# Designing a nanobody against ApaG

The target was the bacterial protein ApaG.

Target sequence: MNDRTRDDGGDYVLDIDVATRYLDEQSEPAQDRYVFAYTIRIRNDGRQPARLLGRHWRITDANGKVEEVVGDGVVGEQPWLWPGDDFTYTSGAVLGTSLGTMQGSYAMLADDGTRFRATIPAFTLAVPRTLH

Starting nanobody, numbered sequentially along the chain: QVQLQESGGGLVQAGDSLRLSCTTSGSALIPFTRGWFRQAPGEEREFGASINWIGNTNYADSVKGRFTISRDNAKNTVYLQMNSLKAEDTAVYYCAAVDGFAYPYGRNYEYWGQGTQVTVSS

Modelled complex:
């Protein structure tokens, strides 16, 4: 099965990987509080150096409640990414349900002055099933 | 829109205690690292204390043992309990927040409150 490959002429390409983890010690299910960590690795697969300026998130719980987050940078940083560089960070989300999704984008500024958005594909936040 | 509101400042005498509060609104379900900074007249703003979203705390050496940061997630509030206050603690105290795991140093904080004055008379 063919993967989508990056644009062969692409000056403005990010590779984004997401891993998630449920934080049971930080959660209070009896109070409808479910805390998740997400770790994102961002690699510049484009030809232009680019700076991450901001983030936009859409967080949806199992009841369809949506929260949007717009902010500068990530984790207090606006990293420059040269071609081939990566940046990894961890942040979190608090849901009122044991299942939900996140999706969004990063606002980027390339060294040549071009602004572009890098899409973050939707990913799931879920309490894992417990086997005892 | 994320907003931080400090309260609890005031005029006290040296040796007294005071508790500052900071409530976050506008995105209450975002787990922030939150911190307290202070700025005395004519000085640079300096780090005091922080608590990250998993509960780990950090303190500047100048306040360690006298100040305690804590939080109440249900109220989306952090507190700074300040004991054994000294004239040198006189400053405007700022609450600050940043998404995710941030180091305690001030250049990484995204949101800031307006500040609350603490004055410690000798």
């Amino acid at each position: 099965m063919n993967d989508r490959t990056r644009d062969d002429g692409g000056d403005y390409v990010l590779d984004i990987d997401v891993a998630t983890r449920y934080l049971d010690e930080q959660s209070e299910p009896a109070q409808d509080r479910y805390v998740f960590a997400y770790t994102i690795r961002i690699r510049n697969d484009g030809r232009q150096p680019a700076r991450l300026l901001g983030r936009h998130w859409r967080i949806t719980d199992a009841n369809g409640k949506v929260e949007e987050v717009v902010g500068d940078g990530v984790v207090g940083e606006q990293p420059w990414l040269w071609p081939g560089d990566d940046f990894t960070y961890t942040s979190g989300a608090v849901l009122g349900t044991s299942l939900g999704t996140m999706q969004g984008s990063y606002a980027m500024l390339a060294d040549d002055g071009t602004r572009f958005r890098a899409t973050i594909p939707a990913f799931t936040l879920a309490v894992p099933r417990t086997l005892h | 829109q994320v907003q931080l509101q400090e309260s609890g400042g005031g005029l006290v005498q040296a040796g007294d205690s005071l508790r500052l509060s900071c409530t976050t609104s506008g995105s209450a379900l975002i787990p922030f690292t939150r911190g307290w900074f202070r700025q005395a007249p004519g000085e640079e703003r300096e780090f005091g204390a922080s608590i990250n979203w998993i509960g780990n705390t950090n303190y500047a050496d100048s306040v360690k043992g006298r100040f305690t940061i804590s939080r109440d997630n249900a109220k989306n509030t952090v507190y700074l309990q300040m004991n054994s206050l000294k004239a040198e603690d006189t400053a405007v105290y700022y609450c600050a927040a940043v998404d995710g795991f941030a180091y305690p140093y001030g250049r990484n904080y995204e949101y800031w409150g307006q500040g609350t004055q603490v004055t410690v008379s000798s």

All structures and binding outcomes here were predicted by computer rather than measured in an experiment.

## 1. Positions 30 and 31

The first variant changed the nanobody's I to V at position 30 and P to L at position 31, both in CDR1. I30 had rested on target V69, and P31 on target G92, A93 and V94.

Predicted affinity rose, and this became the working design. Those contacts survived, and L31 added a backbone hydrogen bond with target G92. Proline lacks a backbone NH to donate, so replacing it probably helped the loop pair with this target strand.

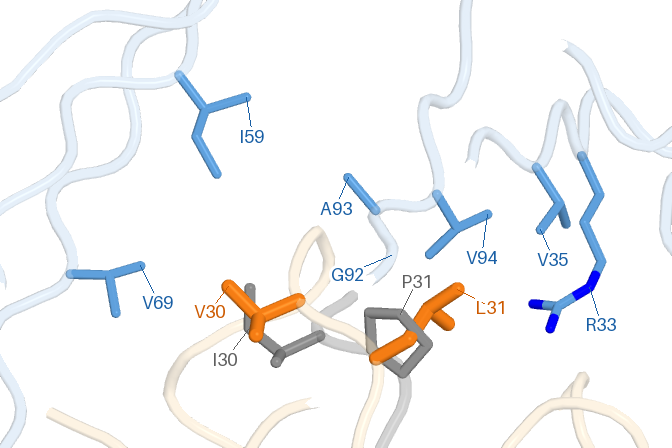
P to L at 31 and I to V at 30 near target V69 and G92, with old side chains gray, new ones orange and target residues blue. Here and below, any dashes link polar atoms that lie close in one sampled model; the text follows the consensus of the predictions, so the two can differ.

## 2. Positions 53 and 110

Next came W to L at position 53 in CDR2 and E to Q at position 110 in CDR3. W53 had touched target V35, while E110 formed a salt bridge with target R55 and hydrogen-bonded to the target's D72 backbone.

The variant scored far above the working design and replaced it. L53 only grazed ApaG. Q110 lost the salt bridge but kept the D72 bond and settled against target G76. Binder R71 and N108 gained hydrogen bonds to target Q26 and V75, respectively. Removing the bulky tryptophan may have let the loops seat better, though neither replacement was tested alone.

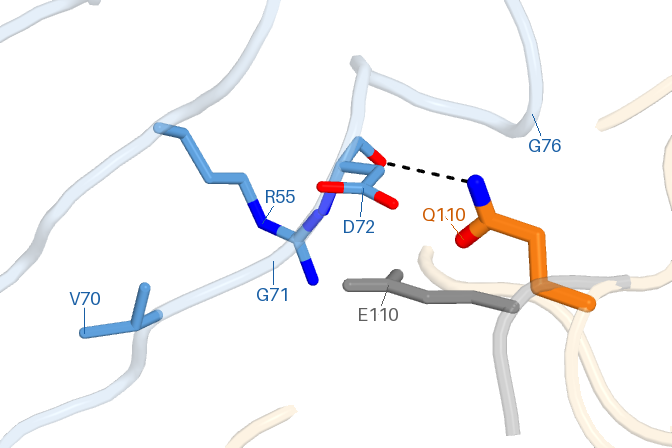
E to Q at 110, near target R55, D72 and G76.

## 3. Positions 31 and 110

L to R at position 31 was paired with Q to E at position 110. L31 had lain along target G92 to V94, and Q110 against target D72 and G76.

Predicted affinity fell sharply. No reliable binding pose emerged, but arginine's charge plausibly suited the nonpolar patch poorly.

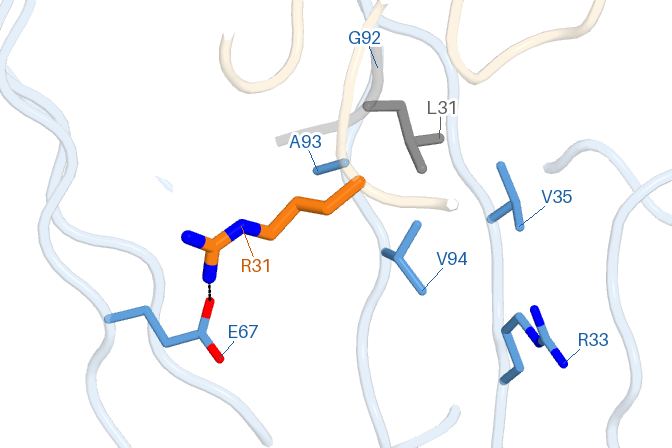
L to R at 31, near target V35, G92 and V94.

## 4. Positions 99 and 101

CDR3 received D to Q at position 99 and F to Q at position 101. D99 had formed a salt bridge with target R55, and F101 had leaned on target T90.

The pair was predicted to impair binding severely. Q99 merely brushed R55, and Q101 kept only a backbone bond with T90. The nanobody shifted, and its L29 lost its contacts. Losing both the negative charge and the aromatic ring probably loosened CDR3.

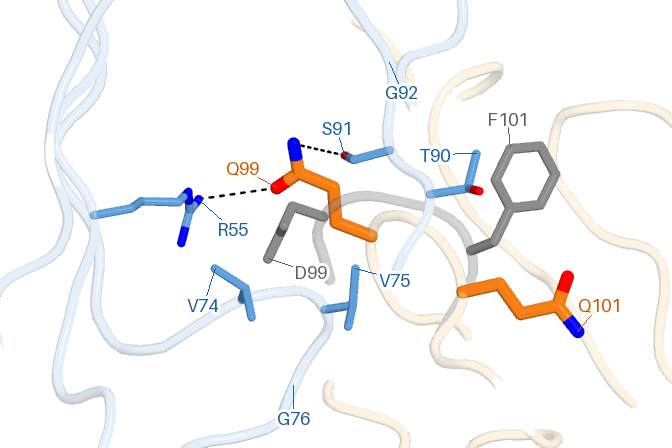
D to Q at 99 and F to Q at 101, near target R55 and T90.

## 5. Positions 31 and 54

This variant combined L to I at position 31 with I to L at position 54. L31 had hydrogen-bonded to target G92, while I54, in CDR2, held target Q26.

It scored far below the working design. I31 still packed against ApaG but lacked the backbone bond, and L54 left Q26. Since these amino acids are isomers, side-chain shape apparently mattered.

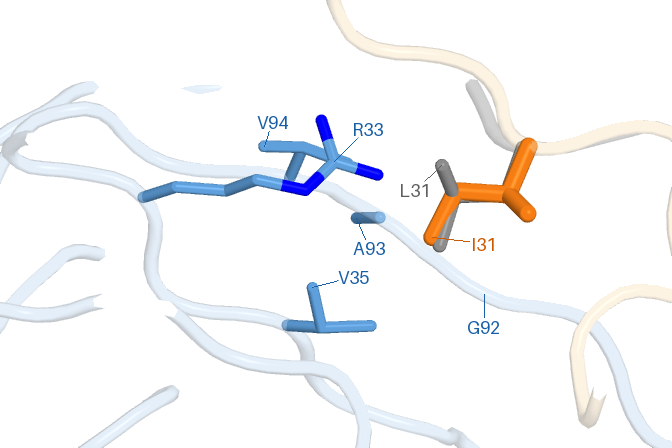
L to I at 31, near target V35, G92 and A93.

## 6. Positions 53 and 55

CDR2 took L to S at position 53 and G to M at position 55. Both old residues had only skimmed target Q26.

Predicted affinity fell steeply, with no dependable pose to explain why. The loop may have needed glycine's flexibility or leucine's bulk.

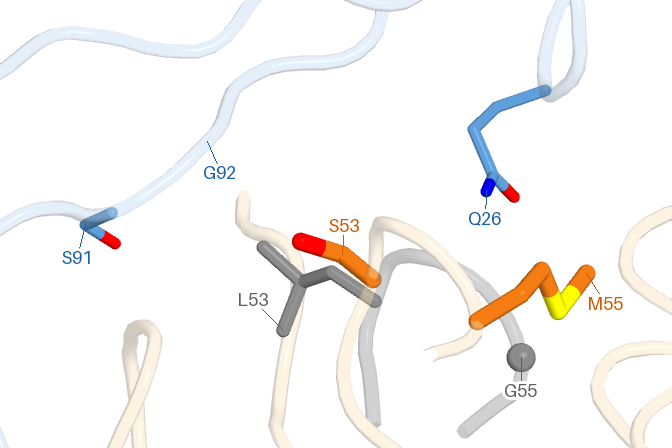
L to S at 53 and G to M at 55, near target Q26 and S91.

## 7. Positions 31 and 54

Here the replacements were L to V at position 31, which had lain on target G92 to V94, and I to R at position 54, which had touched target Q26.

The variant scored far below the working design. Neither new residue kept a stable contact, and binder R71 lost its bond to Q26. Valine, like isoleucine, branches close to the backbone, which may fit position 31 poorly.

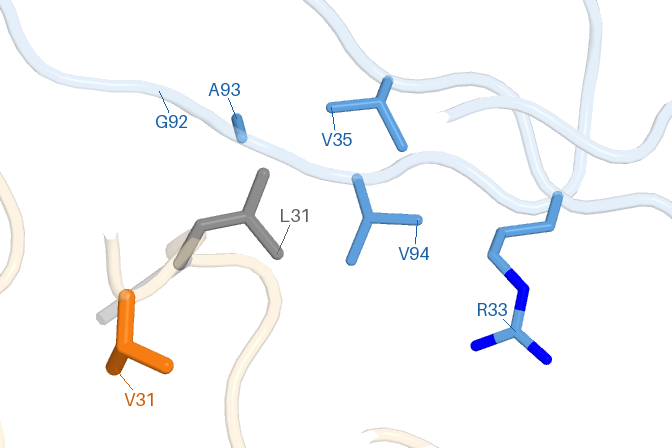
L to V at 31, near target G92, A93 and V94.

## 8. Positions 31 and 99

L to R at position 31 accompanied D to Q at position 99. The old residues had engaged target G92 and R55, respectively.

Together they were predicted to impair binding greatly. The pose was uncertain, but charging a nonpolar contact while removing a salt bridge could have weakened both loops' hold.

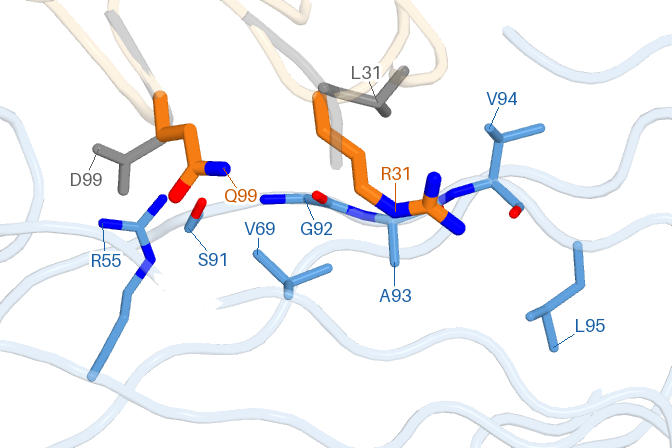
L to R at 31 and D to Q at 99, overlaid on the earlier pose near target R55 and V94.

## 9. Positions 31 and 53

The next pair was L to E at position 31 and L to Y at position 53. L31 had covered target G92 to V94, whereas L53 scarcely reached ApaG.

Predicted affinity fell a long way, and the nanobody could not be placed reliably. Position 31 may dislike either charge, and tyrosine may have crowded position 53.

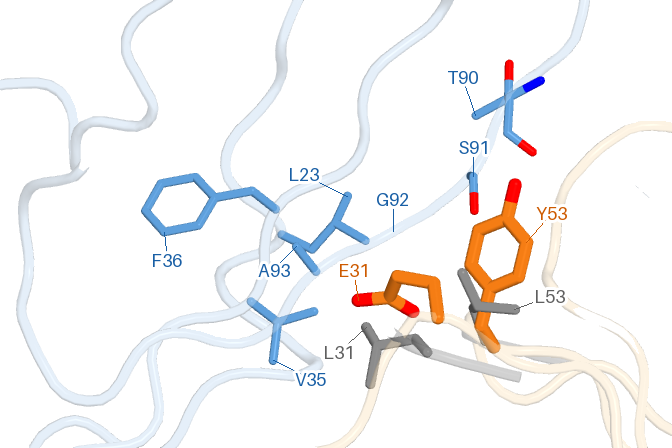
L to E at 31 and L to Y at 53, overlaid on the earlier pose near target V35 and G92.

## 10. Positions 29 and 100

This variant carried L to H at position 29 and G to N at position 100. L29, in CDR1, had nestled against target I59 and E67, while the backbone of G100, in CDR3, hydrogen-bonded to target S91.

It scored far below the working design and yielded no trustworthy pose. Histidine was perhaps too polar beside I59, or asparagine too large beside S91.

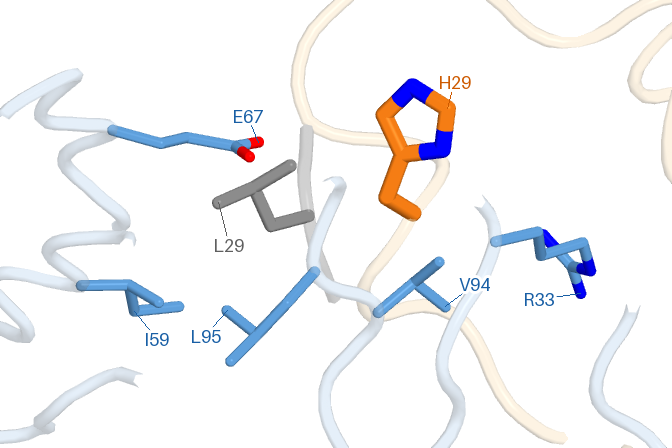
L to H at 29, near target I59, E67 and V94.

## 11. Positions 31 and 98

L to Y at position 31 came with V to L at position 98. L31 had paired with target G92, and V98, in CDR3, had touched target V75.

Predicted affinity fell. Y31 kept the backbone bond and reached target Q26 and V35, while L98 stayed on V75. However, binder I54 and R71 lost contacts with Q26, suggesting that the larger ring disturbed its neighbors.

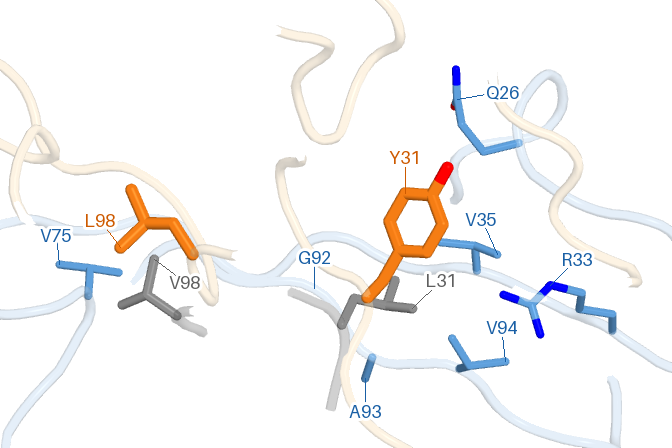
L to Y at 31 and V to L at 98, near target Q26, V35 and V75.

## 12. Positions 101 and 110

CDR3 received F to Q at position 101 and Q to K at position 110. F101 had rested on target T90, and Q110 on target G76.

The replacements were predicted to impair binding heavily. Both packing contacts disappeared, and the pose moved, dislodging binder L29. K110 sat near target R55, where the two positive charges probably repelled each other.

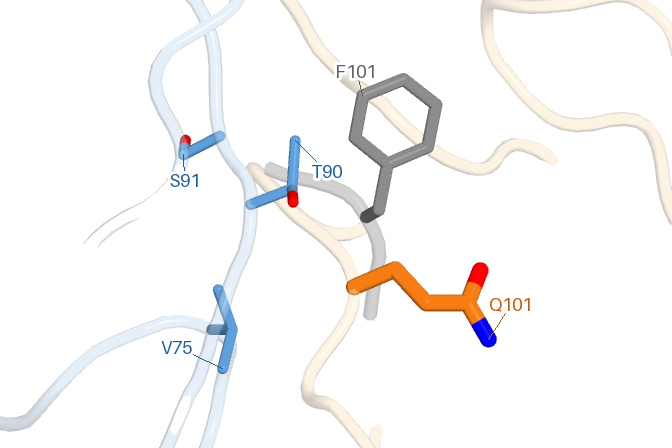
F to Q at 101, near target V75, T90 and S91.

## 13. Positions 29 and 100

L to H at position 29 now joined G to V at position 100. L29 had contacted target I59, E67 and V94, and G100 target S91.

Predicted affinity fell markedly, leaving no clear pose. The histidine shared with variant 10 could have been responsible, as could the loss of glycine.

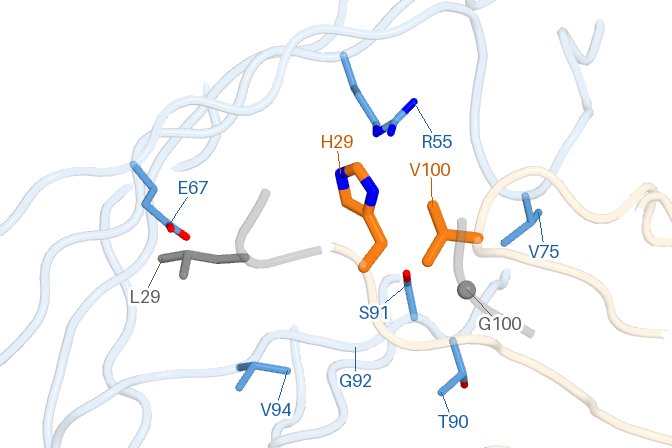
L to H at 29 and G to V at 100, near target E67 and S91.

## 14. Positions 31 and 99

This variant introduced L to D at position 31 and D to V at position 99. L31 had sat on target G92 to V94, and D99 had bonded to target R55 and V75.

It scored far below the working design. Its contacts could not be established, but aspartate likely mismatched the nonpolar patch, and valine cannot form a salt bridge.

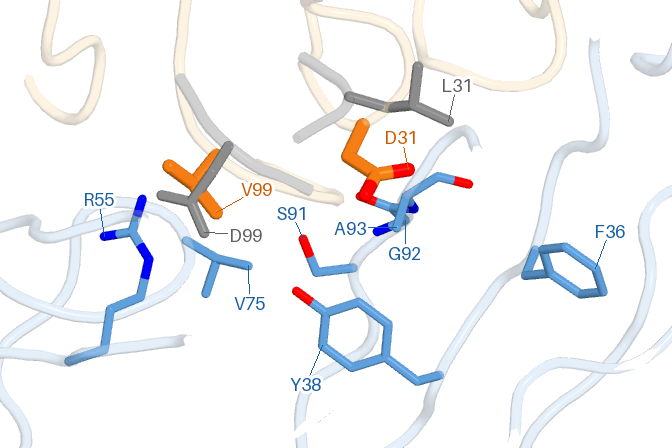
L to D at 31 and D to V at 99, overlaid on the earlier pose near target R55 and G92.

## 15. Positions 29 and 111

L to M at position 29 was combined with Y to L at position 111. L29 had lain against target I59 and E67, while Y111, in CDR3, lightly brushed target R55.

The pair was predicted to improve binding, giving a new working design. M29 kept leucine's contacts and reached target K65, and binder S27, A28 and M29 gained hydrogen bonds to E67. L111 made no lasting contact. Methionine's longer, flexible chain may have seated CDR1 better, though its effect was not isolated.

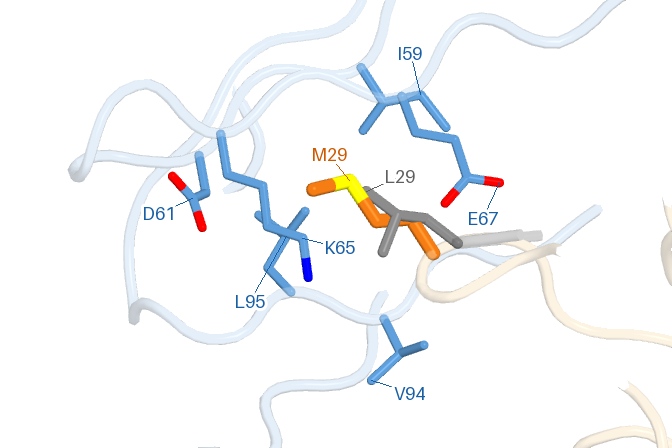
L to M at 29, near target I59, K65 and E67.

## 16. Positions 31 and 100

Next were L to P at position 31 and G to A at position 100. The old residues' backbones had hydrogen-bonded to target G92 and S91, respectively.

Predicted affinity fell sharply, and no convincing pose was found. Proline cannot donate the bond to G92. Yet the starting design had docked with P31, so even alanine's methyl group may have been unwelcome at position 100.

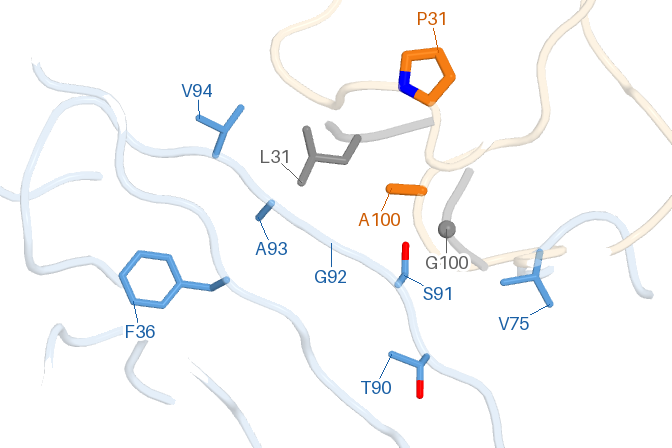
L to P at 31 and G to A at 100, overlaid on the earlier pose near target S91 and G92.

## 17. Positions 29 and 108

M to L at position 29 came with N to K at position 108. M29 had touched target I59, K65 and E67, while N108, in CDR3, hydrogen-bonded to target V75 and E77.

The variant scored far below the working design. L29 lost the K65 contact and the bond to E67, and K108 only skimmed target G76 and E77. The drop exceeded the gain in variant 15, suggesting that asparagine's hydrogen bonds also mattered.

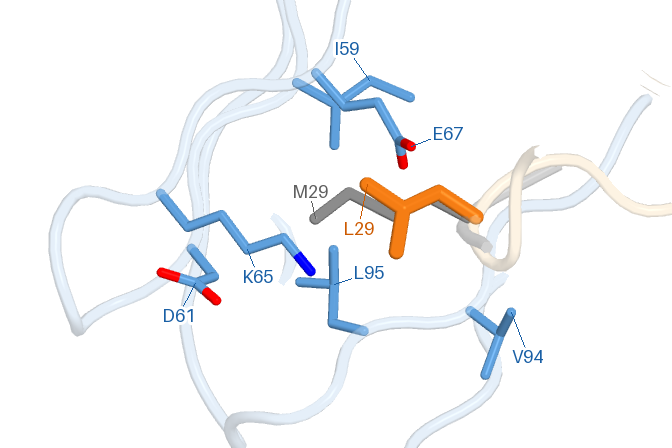
M to L at 29, near target I59, K65 and E67.

## What ApaG wants from a binder

Variant 15 was the best overall and scored far above the start. It carried the replacements M29, V30, L31, L53, Q110 and L111.

Final sequence: QVQLQESGGGLVQAGDSLRLSCTTSGSAMVLFTRGWFRQAPGEEREFGASINLIGNTNYADSVKGRFTISRDNAKNTVYLQMNSLKAEDTAVYYCAAVDGFAYPYGRNYQLWGQGTQVTVSS

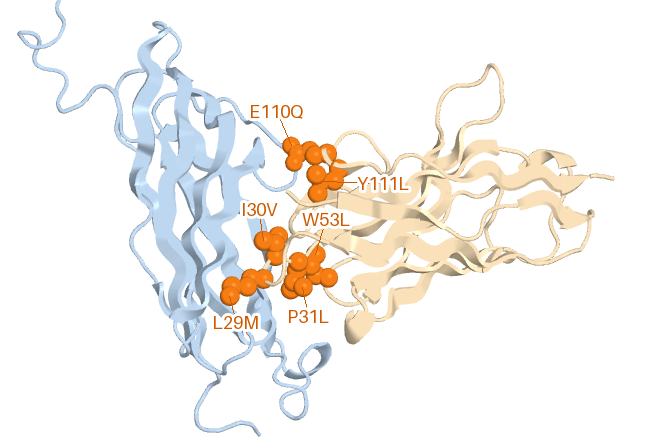
The final complex, with ApaG pale blue, the nanobody pale orange and side chains that differ from the start as orange spheres.

The predictions favored a CDR1 whose backbone paired with target G92 and V94, supported by nonpolar side chains: methionine at 29, valine at 30 and leucine at 31. In CDR3 they favored aspartate at 99 facing target R55, glycine at 100 beside target S91 and phenylalanine at 101 on target T90. Neutral amides at 108 and 110 suited the target stretch from D72 to E77. Binder I54 and R71 held target Q26.

The predictions disfavored charge, proline or branching near the backbone at 31, histidine at 29, larger residues at 100, loss of the acid at 99, and lysine at 108 or 110. Because replacements always came in pairs, each of these single-position preferences remains an inference.